# A minibinder against a bacterial DUF4437 domain-containing protein

The binder covers a surface of this DUF4437 domain-containing protein that is made mostly of loops, with a small contribution from strands. A methionine and an isoleucine-tryptophan-proline stretch form a nonpolar patch among more polar residues.

Target sequence: MSPISRSERLIAGVALTLALAAPAAGEPEPRNIIRPAVEHAWTRQSPDVPLRYTVLWGDRDRDGGVGELVTMPPGFDSRLHAHSGDYHGVLISGTWVHIDAQGRGGDTPLLPGSYVRQAGAEMHIDRCISKEPCVLFTFQYARSDVIWPSATK

Starting binder, 71 residues: MKKLSVKAASELAQALRRISAERGRDVKEEPTAITEEELEKLPEEVQELMRERAPDGNYTIYFGEVNDLVE

Predicted structure:
């Protein structure tokens, strides 16, 4: 009896079609995009920040308009931060708290469908207070950046 | 250990950015030395905190410290 192992059924990852990426550099963006949710390519904001984003259109590194989805894990607290430009955000799922530079919004849970316009250069805080992740659609004219009071000081 | 309200911390952070820009500096690269005149324009919460931190009147603060001061 040969010792034939069932472990030889190495399942090659069939799901590699999930890499429907943004256009390569230098190619025009398509005028029409249809992207099922499972095909989003999520990128972690940084090793130390558990936010993830996926670019829907535009270029994060240049002004001119960027549409993204952003995922905040449950319990995420952004702390004070700003962006260079205004952003518009709509909550898709989860429960979100947005606190503006005047301290407003901290006791107002935002449910899916809620909208925030946040002025650029102004400090604010975002929290995900639901047990499920918070997913936002965001749009901004300026590049997609974050101005943190730096962890380095 | 005093903490600032979100409003006061936001005003401090925005002031540090403005002051650094007026001096031709990057707020993330260098600490900001707030003058007495500049401090007096900030919310009283900020004034009390900065005077407690620096009784000698050297109101120097890194931008990155602001998040450690928020309630």
């Amino acid at each position: 009896m040969s010792p034939i192992s069932r472990s030889e059924r190495l399942i090659a990852g069939v799901a590699l079609t999930l890499a429907l990426a943004a256009p390569a550099a230098g190619e025009p963006e398509p005028r029409n995009i249809i992207r099922p949710a499972v095909e989003h390519a999520w990128t972690r904001q940084s090793p130390d920040v558990p936010l993830r984003y996926t670019v829907l259109w535009g270029d994060r590194d240049r002004d001119g308009g960027v549409g993204e989805l952003v995922t905040m894990p449950p319990g995420f607290d952004s702390r004070l931060h700003a962006h260079s430009g205004d952003y518009h955000g709509v909550l898709i799922s989860g429960t979100w708290v947005h606190i503006d530079a005047q301290g407003r919004g901290g006791d107002t849970p935002l449910l899916p469908g809620s909208y925030v316009r946040q002025a650029g250069a102004e400090m604010h805080i975002d929290r995900c207070i639901s047990k499920e992740p918070c997913v936002l659609f965001t749009f901004q004219y300026a590049r997609s950046d974050v101005i943190w009071p730096s962890a380095t000081k | 250990m005093k903490k600032l309200s979100v409003k006061a911390a936001s005003e401090l952070a925005q002031a540090l950015r403005r002051i650094s820009a007026e001096r031709g500096r990057d707020v993330k690269e260098e600490p900001t030395a707030i003058t007495e005149e500049e401090l007096e324009k900030l919310p009283e919460e900020v004034q009390e905190l900065m005077r407690e931190r620096a009784p000698d009147g050297n109101y120097t603060i890194y931008f990155g410290e602001v998040n450690d001061l928020v309630e």

At the start, binder helix 1 lays V6, K7, S10, A13 and R17 across a region that includes target A101, Q102, M123, I125 and I147. On binder helix 4, F63 rests against target M123, I147, W148 and P149, while N67 and D68 meet target R79.

All structures and outcomes here are computed, and none has been tested experimentally. Each mutant is compared with the baseline, the best design so far. Residues belong to the binder unless marked as the target's.

## The loop beside target W148 and the two contact helices

The first mutant, K28Y with A33V, is predicted to boost binding. K28 only grazes target W148, whereas Y28 lies against target W148 and K153 and hydrogen bonds to the tryptophan's backbone. Position 33 makes no lasting contact either way, so the aromatic ring is the likelier contributor, though it is not tested alone. Both mutations enter the baseline.

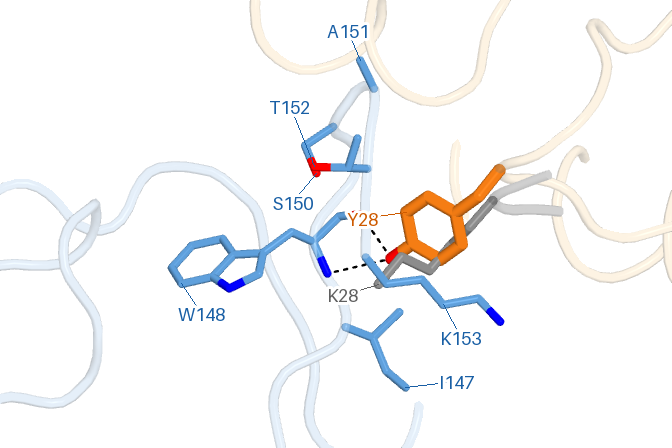
K28Y is shown with the old side chain in gray, the new one in orange, and target residues, including W148 and K153, in blue. Only one of the repeated predictions is pictured each time, with dashes for its possible hydrogen bonds; the description keeps to bonds found in a majority of the models.

With R17L and F63W, predicted binding is far weaker. In the baseline, R17 touches target I147 and F63 sits on the nonpolar patch, but the mutant has no reliable placement. Tryptophan may be too bulky for the phenylalanine site, although leucine could share the blame.

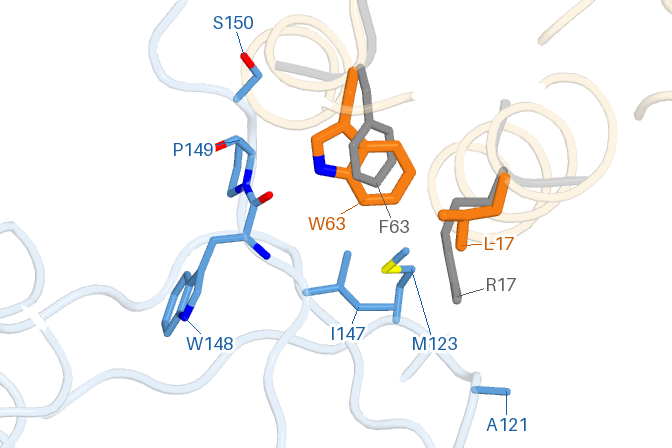
F63W and R17L appear with target A121, M123, I147, W148 and P149.

Pairing V6I with Y28S is predicted to diminish binding. I6 reaches the same target residues as valine, namely I99, G103 and I125. S28 gives up the tyrosine's packing and hydrogen bond, which suggests that serine is too short to reach the target from this loop.

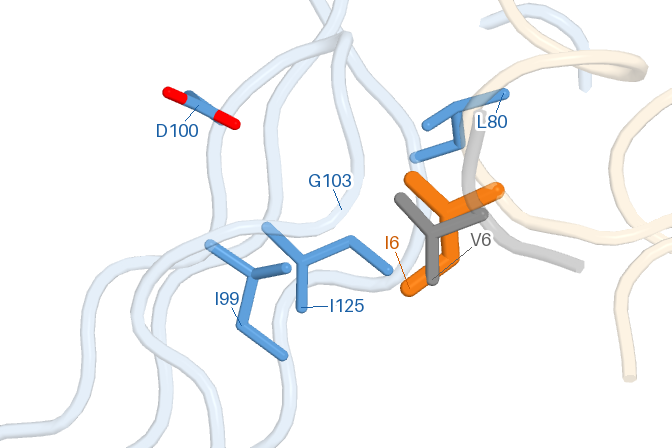
V6I is drawn beside target I99, G103 and I125.

G64S and D68N, both on helix 4, are predicted to be severely damaging. G64 lies close to target P149, S150 and A151, and D68 forms a salt bridge with target R79. Losing that charge pairing is a plausible cause, but the mutant's pose is uncertain and the two effects cannot be separated.

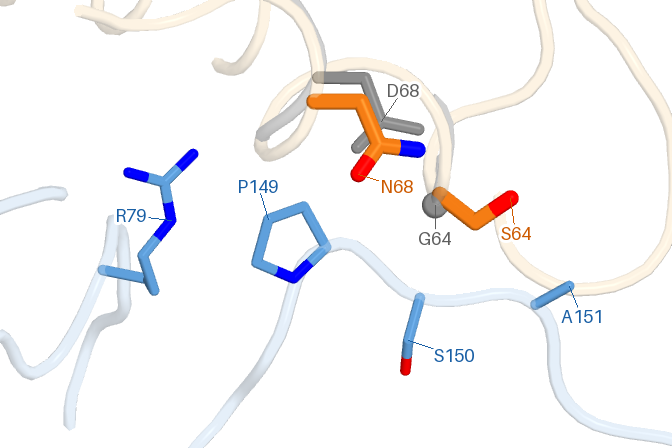
G64S and D68N are shown with target R79, P149, S150 and A151.

## Helix 1 over target M123 and I147

Predicted affinity decreases sharply with S10F alone. The small serine fits against target A101 and M123, and with phenylalanine no convincing complex emerges. The helix probably sits too close here to accommodate a ring.

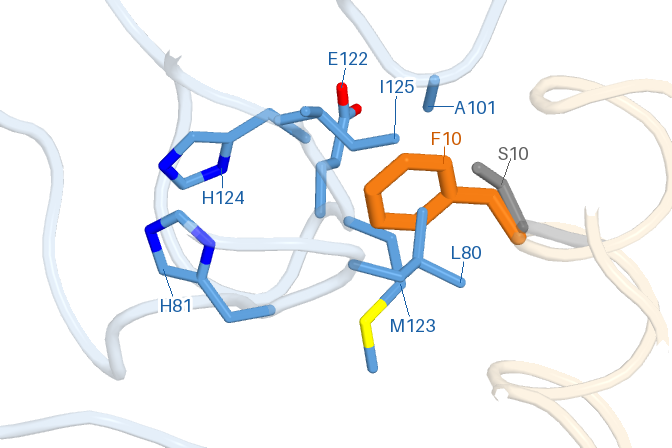
S10F is overlaid on the baseline pose near target A101, M123 and I125.

The combination of A13I and N67H is predicted to diminish binding greatly. A13 touches target M123, while N67 packs and hydrogen bonds with target R79 and L80. The mutant cannot be placed with confidence, perhaps because isoleucine crowds the methionine or histidine cannot copy the asparagine's bonding geometry.

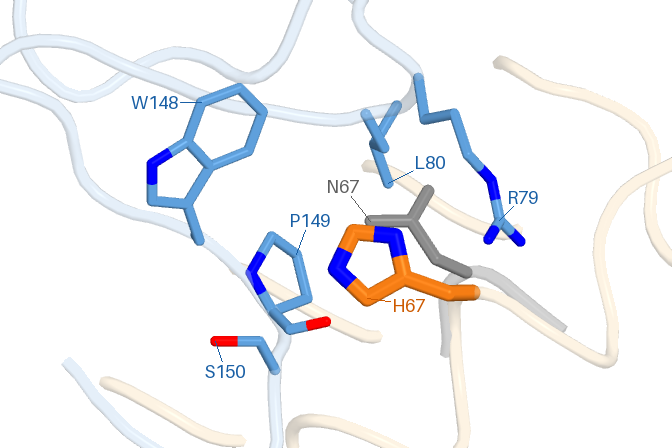
N67H is overlaid on the baseline pose beside target R79, L80 and P149.

S10A together with M50L is predicted to be advantageous. A10 keeps the serine's contacts with target A101 and M123, position 50 on helix 3 stays out of the interface, and V70 gains contact with target L80. Alanine favors helices and may suit these nonpolar neighbors, but leucine could also act through the binder's fold. Both are carried forward.

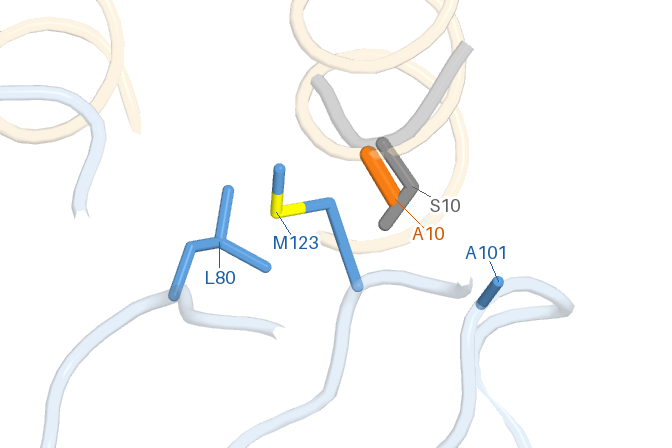
S10A appears with target L80, A101 and M123.

Predicted affinity increases with the single mutation R17M, which joins the baseline. Methionine meets target I147 as arginine does, plausibly offering a similarly flexible chain without a charge beside a nonpolar residue. Elsewhere, A13 reaches target P149, Q14 reaches target E122, and G64 forms a backbone hydrogen bond with target A151. In exchange, V6 loses target I99, and Y28 loses target S150 and T152.

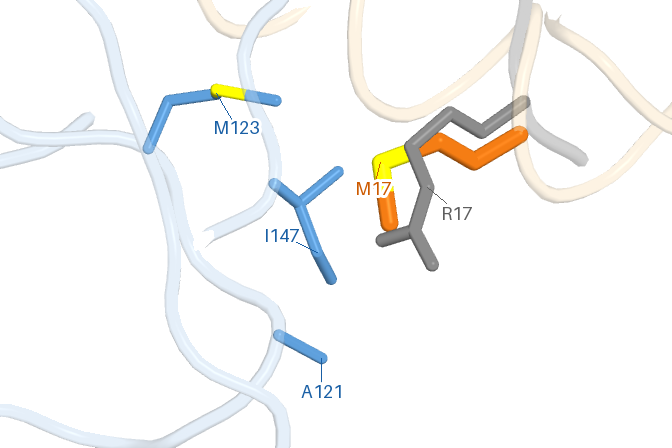
R17M is shown among target A121, M123 and I147.

## The binder's loops and the helical faces

E29K with T60P is predicted to be tolerated, with binding about the same. Neither loop position holds a contact with the target before or after, which may explain why a charge reversal and a proline matter so little. The baseline stays as it is.

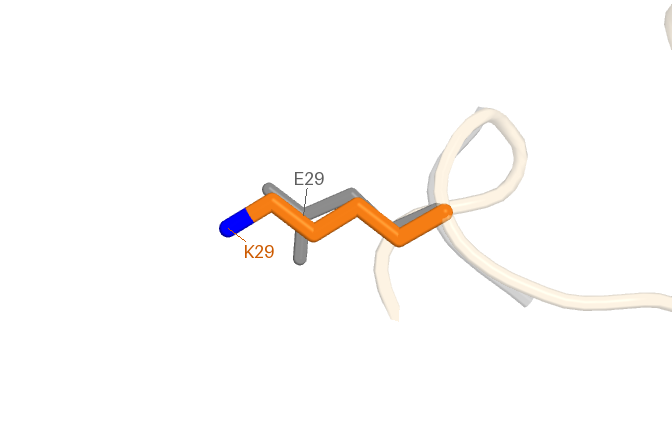
E29K is shown with no target residue near enough to draw.

Restoring two starting residues through A10S and Y28K leaves predicted binding essentially unchanged. S10 still meets target A101 and M123. K28 loses the hydrogen bond to target W148 and only brushes target V146 and I147, while A13 loses target P149. The contacts do not explain why this costs so little, but neither A10 nor Y28 looks indispensable in this background. The reversions are not kept.

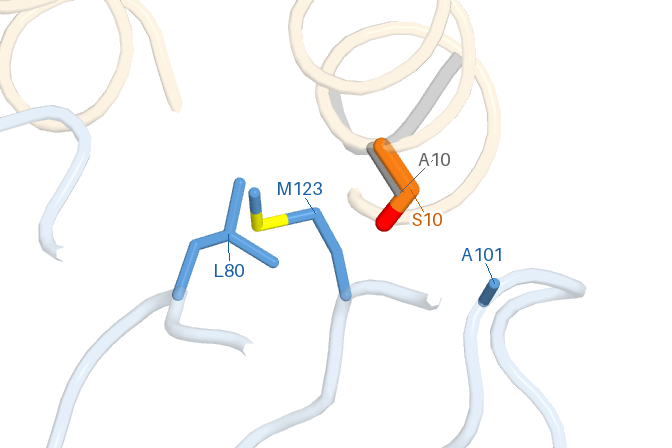
A10S is drawn beside target L80, A101 and M123.

For V6A with Q14F, predicted binding is much weaker. In the baseline, V6 touches target I125, and Q14 lies along target E122 and M123, hydrogen bonding to the latter's backbone. Phenylalanine has no side-chain group for such a bond, and alanine offers less surface than valine. Either could explain why the mutant finds no dependable pose.

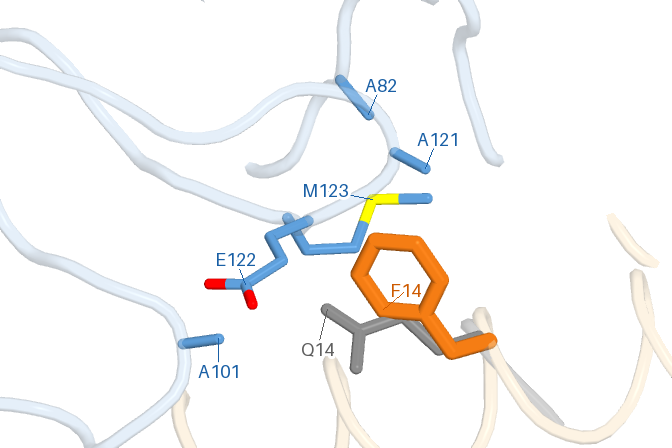
Q14F is overlaid on the baseline pose near target A121, E122 and M123.

Y28S with G64K is predicted to be damaging. S28 again loses contact with target W148. K64 retains the backbone hydrogen bond to target A151 and adds packing against target S150 and A151. Both mutants containing S28 fare worse, which points toward the serine, although lysine may carry its own cost.

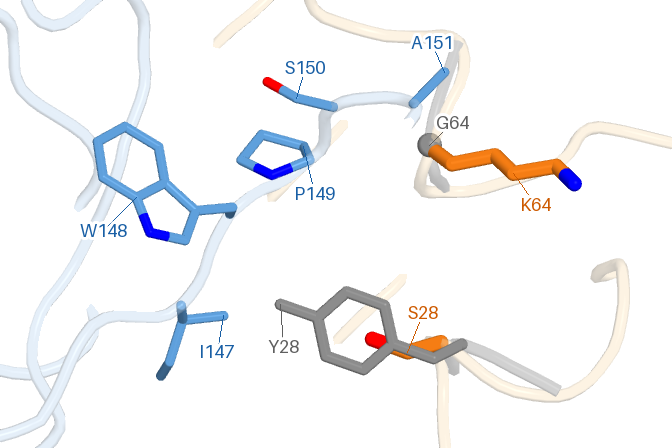
G64K and Y28S appear with target W148, S150 and A151.

Combining M17Y and N67I decreases predicted affinity steeply. In the baseline, M17 rests on target I147, and N67 hydrogen bonds to target R79 and P149 through its backbone and to target L80 and S150 through its side chain. Isoleucine cannot supply those side-chain bonds, and tyrosine may fit poorly at 17. With no trustworthy pose for the mutant, both explanations remain open.

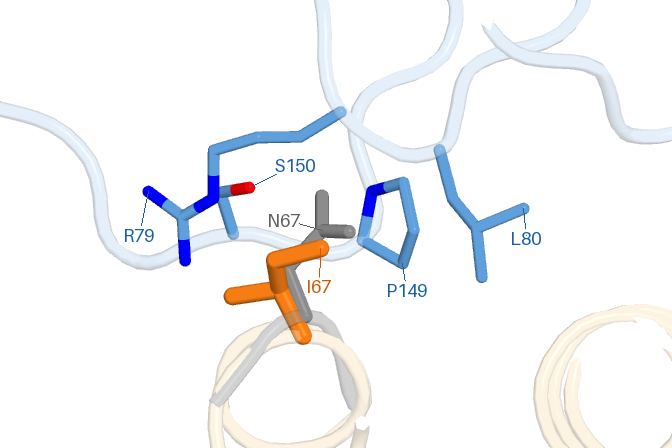
N67I is overlaid on the baseline pose with target R79, L80, P149 and S150.

## Around target I147, L80 and P149

Predicted binding is stronger with V27L and A54S, and both loop mutations are retained. The longer L27 just reaches target I147, where valine makes no stable contact, and position 54 remains off the interface. Y28 regains target T152, while A13 loses target P149. These small shifts do not clearly account for the gain.

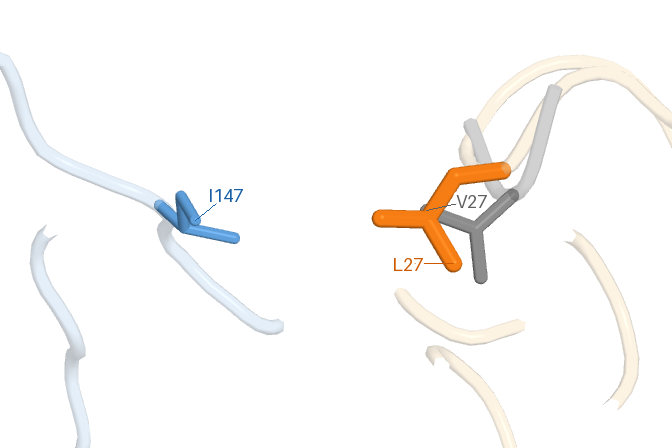
V27L is shown next to target I147.

A9D with D68L is predicted to be highly damaging. A9 only skims target L80, and in this baseline D68 only skims target R79, yet the mutant has no well-defined placement. Aspartate may put a charge against a nonpolar side chain, while leucine removes a negative charge near the arginine.

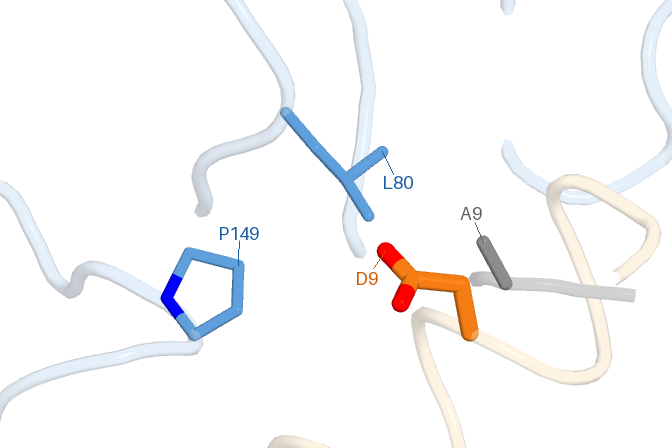
A9D appears beside target L80 and P149.

The M17Q and V66L mutant has far weaker predicted binding. In the baseline, M17 contacts target A121 and I147, and V66 contacts target P149. The mutant's position is unresolved, but a polar amide may suit the methionine's site poorly, or leucine may crowd the proline.

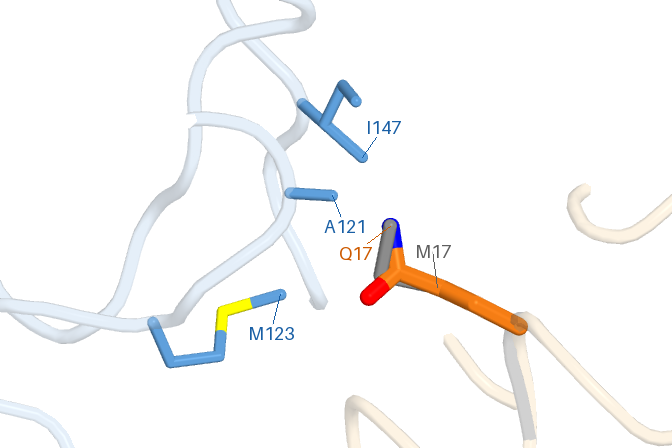
M17Q is overlaid on the baseline pose among target A121, M123 and I147.

A13T with G64K is predicted to diminish binding markedly. T13 keeps target M123 and adds target P149, while K64 packs and forms backbone hydrogen bonds with target S150 and A151. However, A10 loses target M123, and Q14 loses both its contact with target E122 and its hydrogen bond to target M123. The branched threonine may push helix 1 away, since the earlier G64K mutant shows no such losses, though its baseline and partner mutation differ.

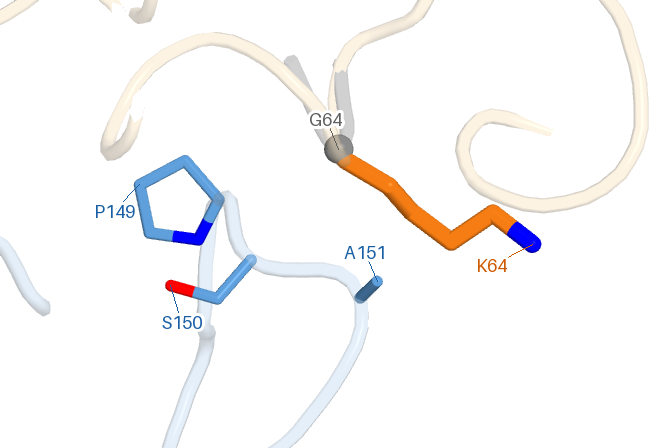
G64K is drawn with target P149, S150 and A151.

## The interface as a whole

The best design carries S10A, R17M, V27L, K28Y, A33V, M50L and A54S. Its predicted binding is far stronger than that of the starting binder, and its interface is modelled with confidence.

Final sequence: MKKLSVKAAAELAQALMRISAERGRDLYEEPTVITEEELEKLPEEVQELLRERSPDGNYTIYFGEVNDLVE

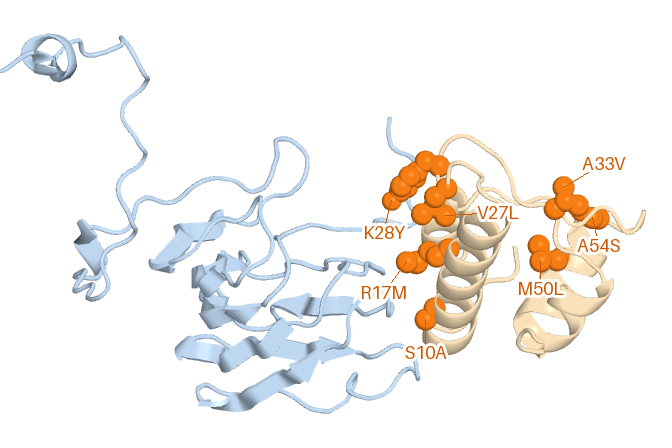
The final complex shows the target in pale blue and the binder in pale orange, with side chains that differ from the start as orange spheres.

The predictions favor a close fit of helix 1 over target M123, with alanine or serine at 10, alanine at 13, and Q14 bonding to the target backbone. Position 17 is best served by flexible, nonpolar methionine against target I147, the only gain traced to a single mutation. V6 and K7 extend this face to target I125 and Q102.

On helix 4, the favored arrangement keeps F63 on the nonpolar patch, G64 against target A151, V66 on target P149, and the amide of N67 bridging target L80 and S150. In the loop, Y28 adds contact with target W148, although lysine is tolerated there alongside A10S.

The clearest thing to avoid is a bulky ring at 10. Paired mutations also argue, less decisively, against branched side chains at 13, aspartate at 9, serine at 28, larger residues at 63, 64 or 66, and removing the amides at 14 and 67 or the negative charge at 68.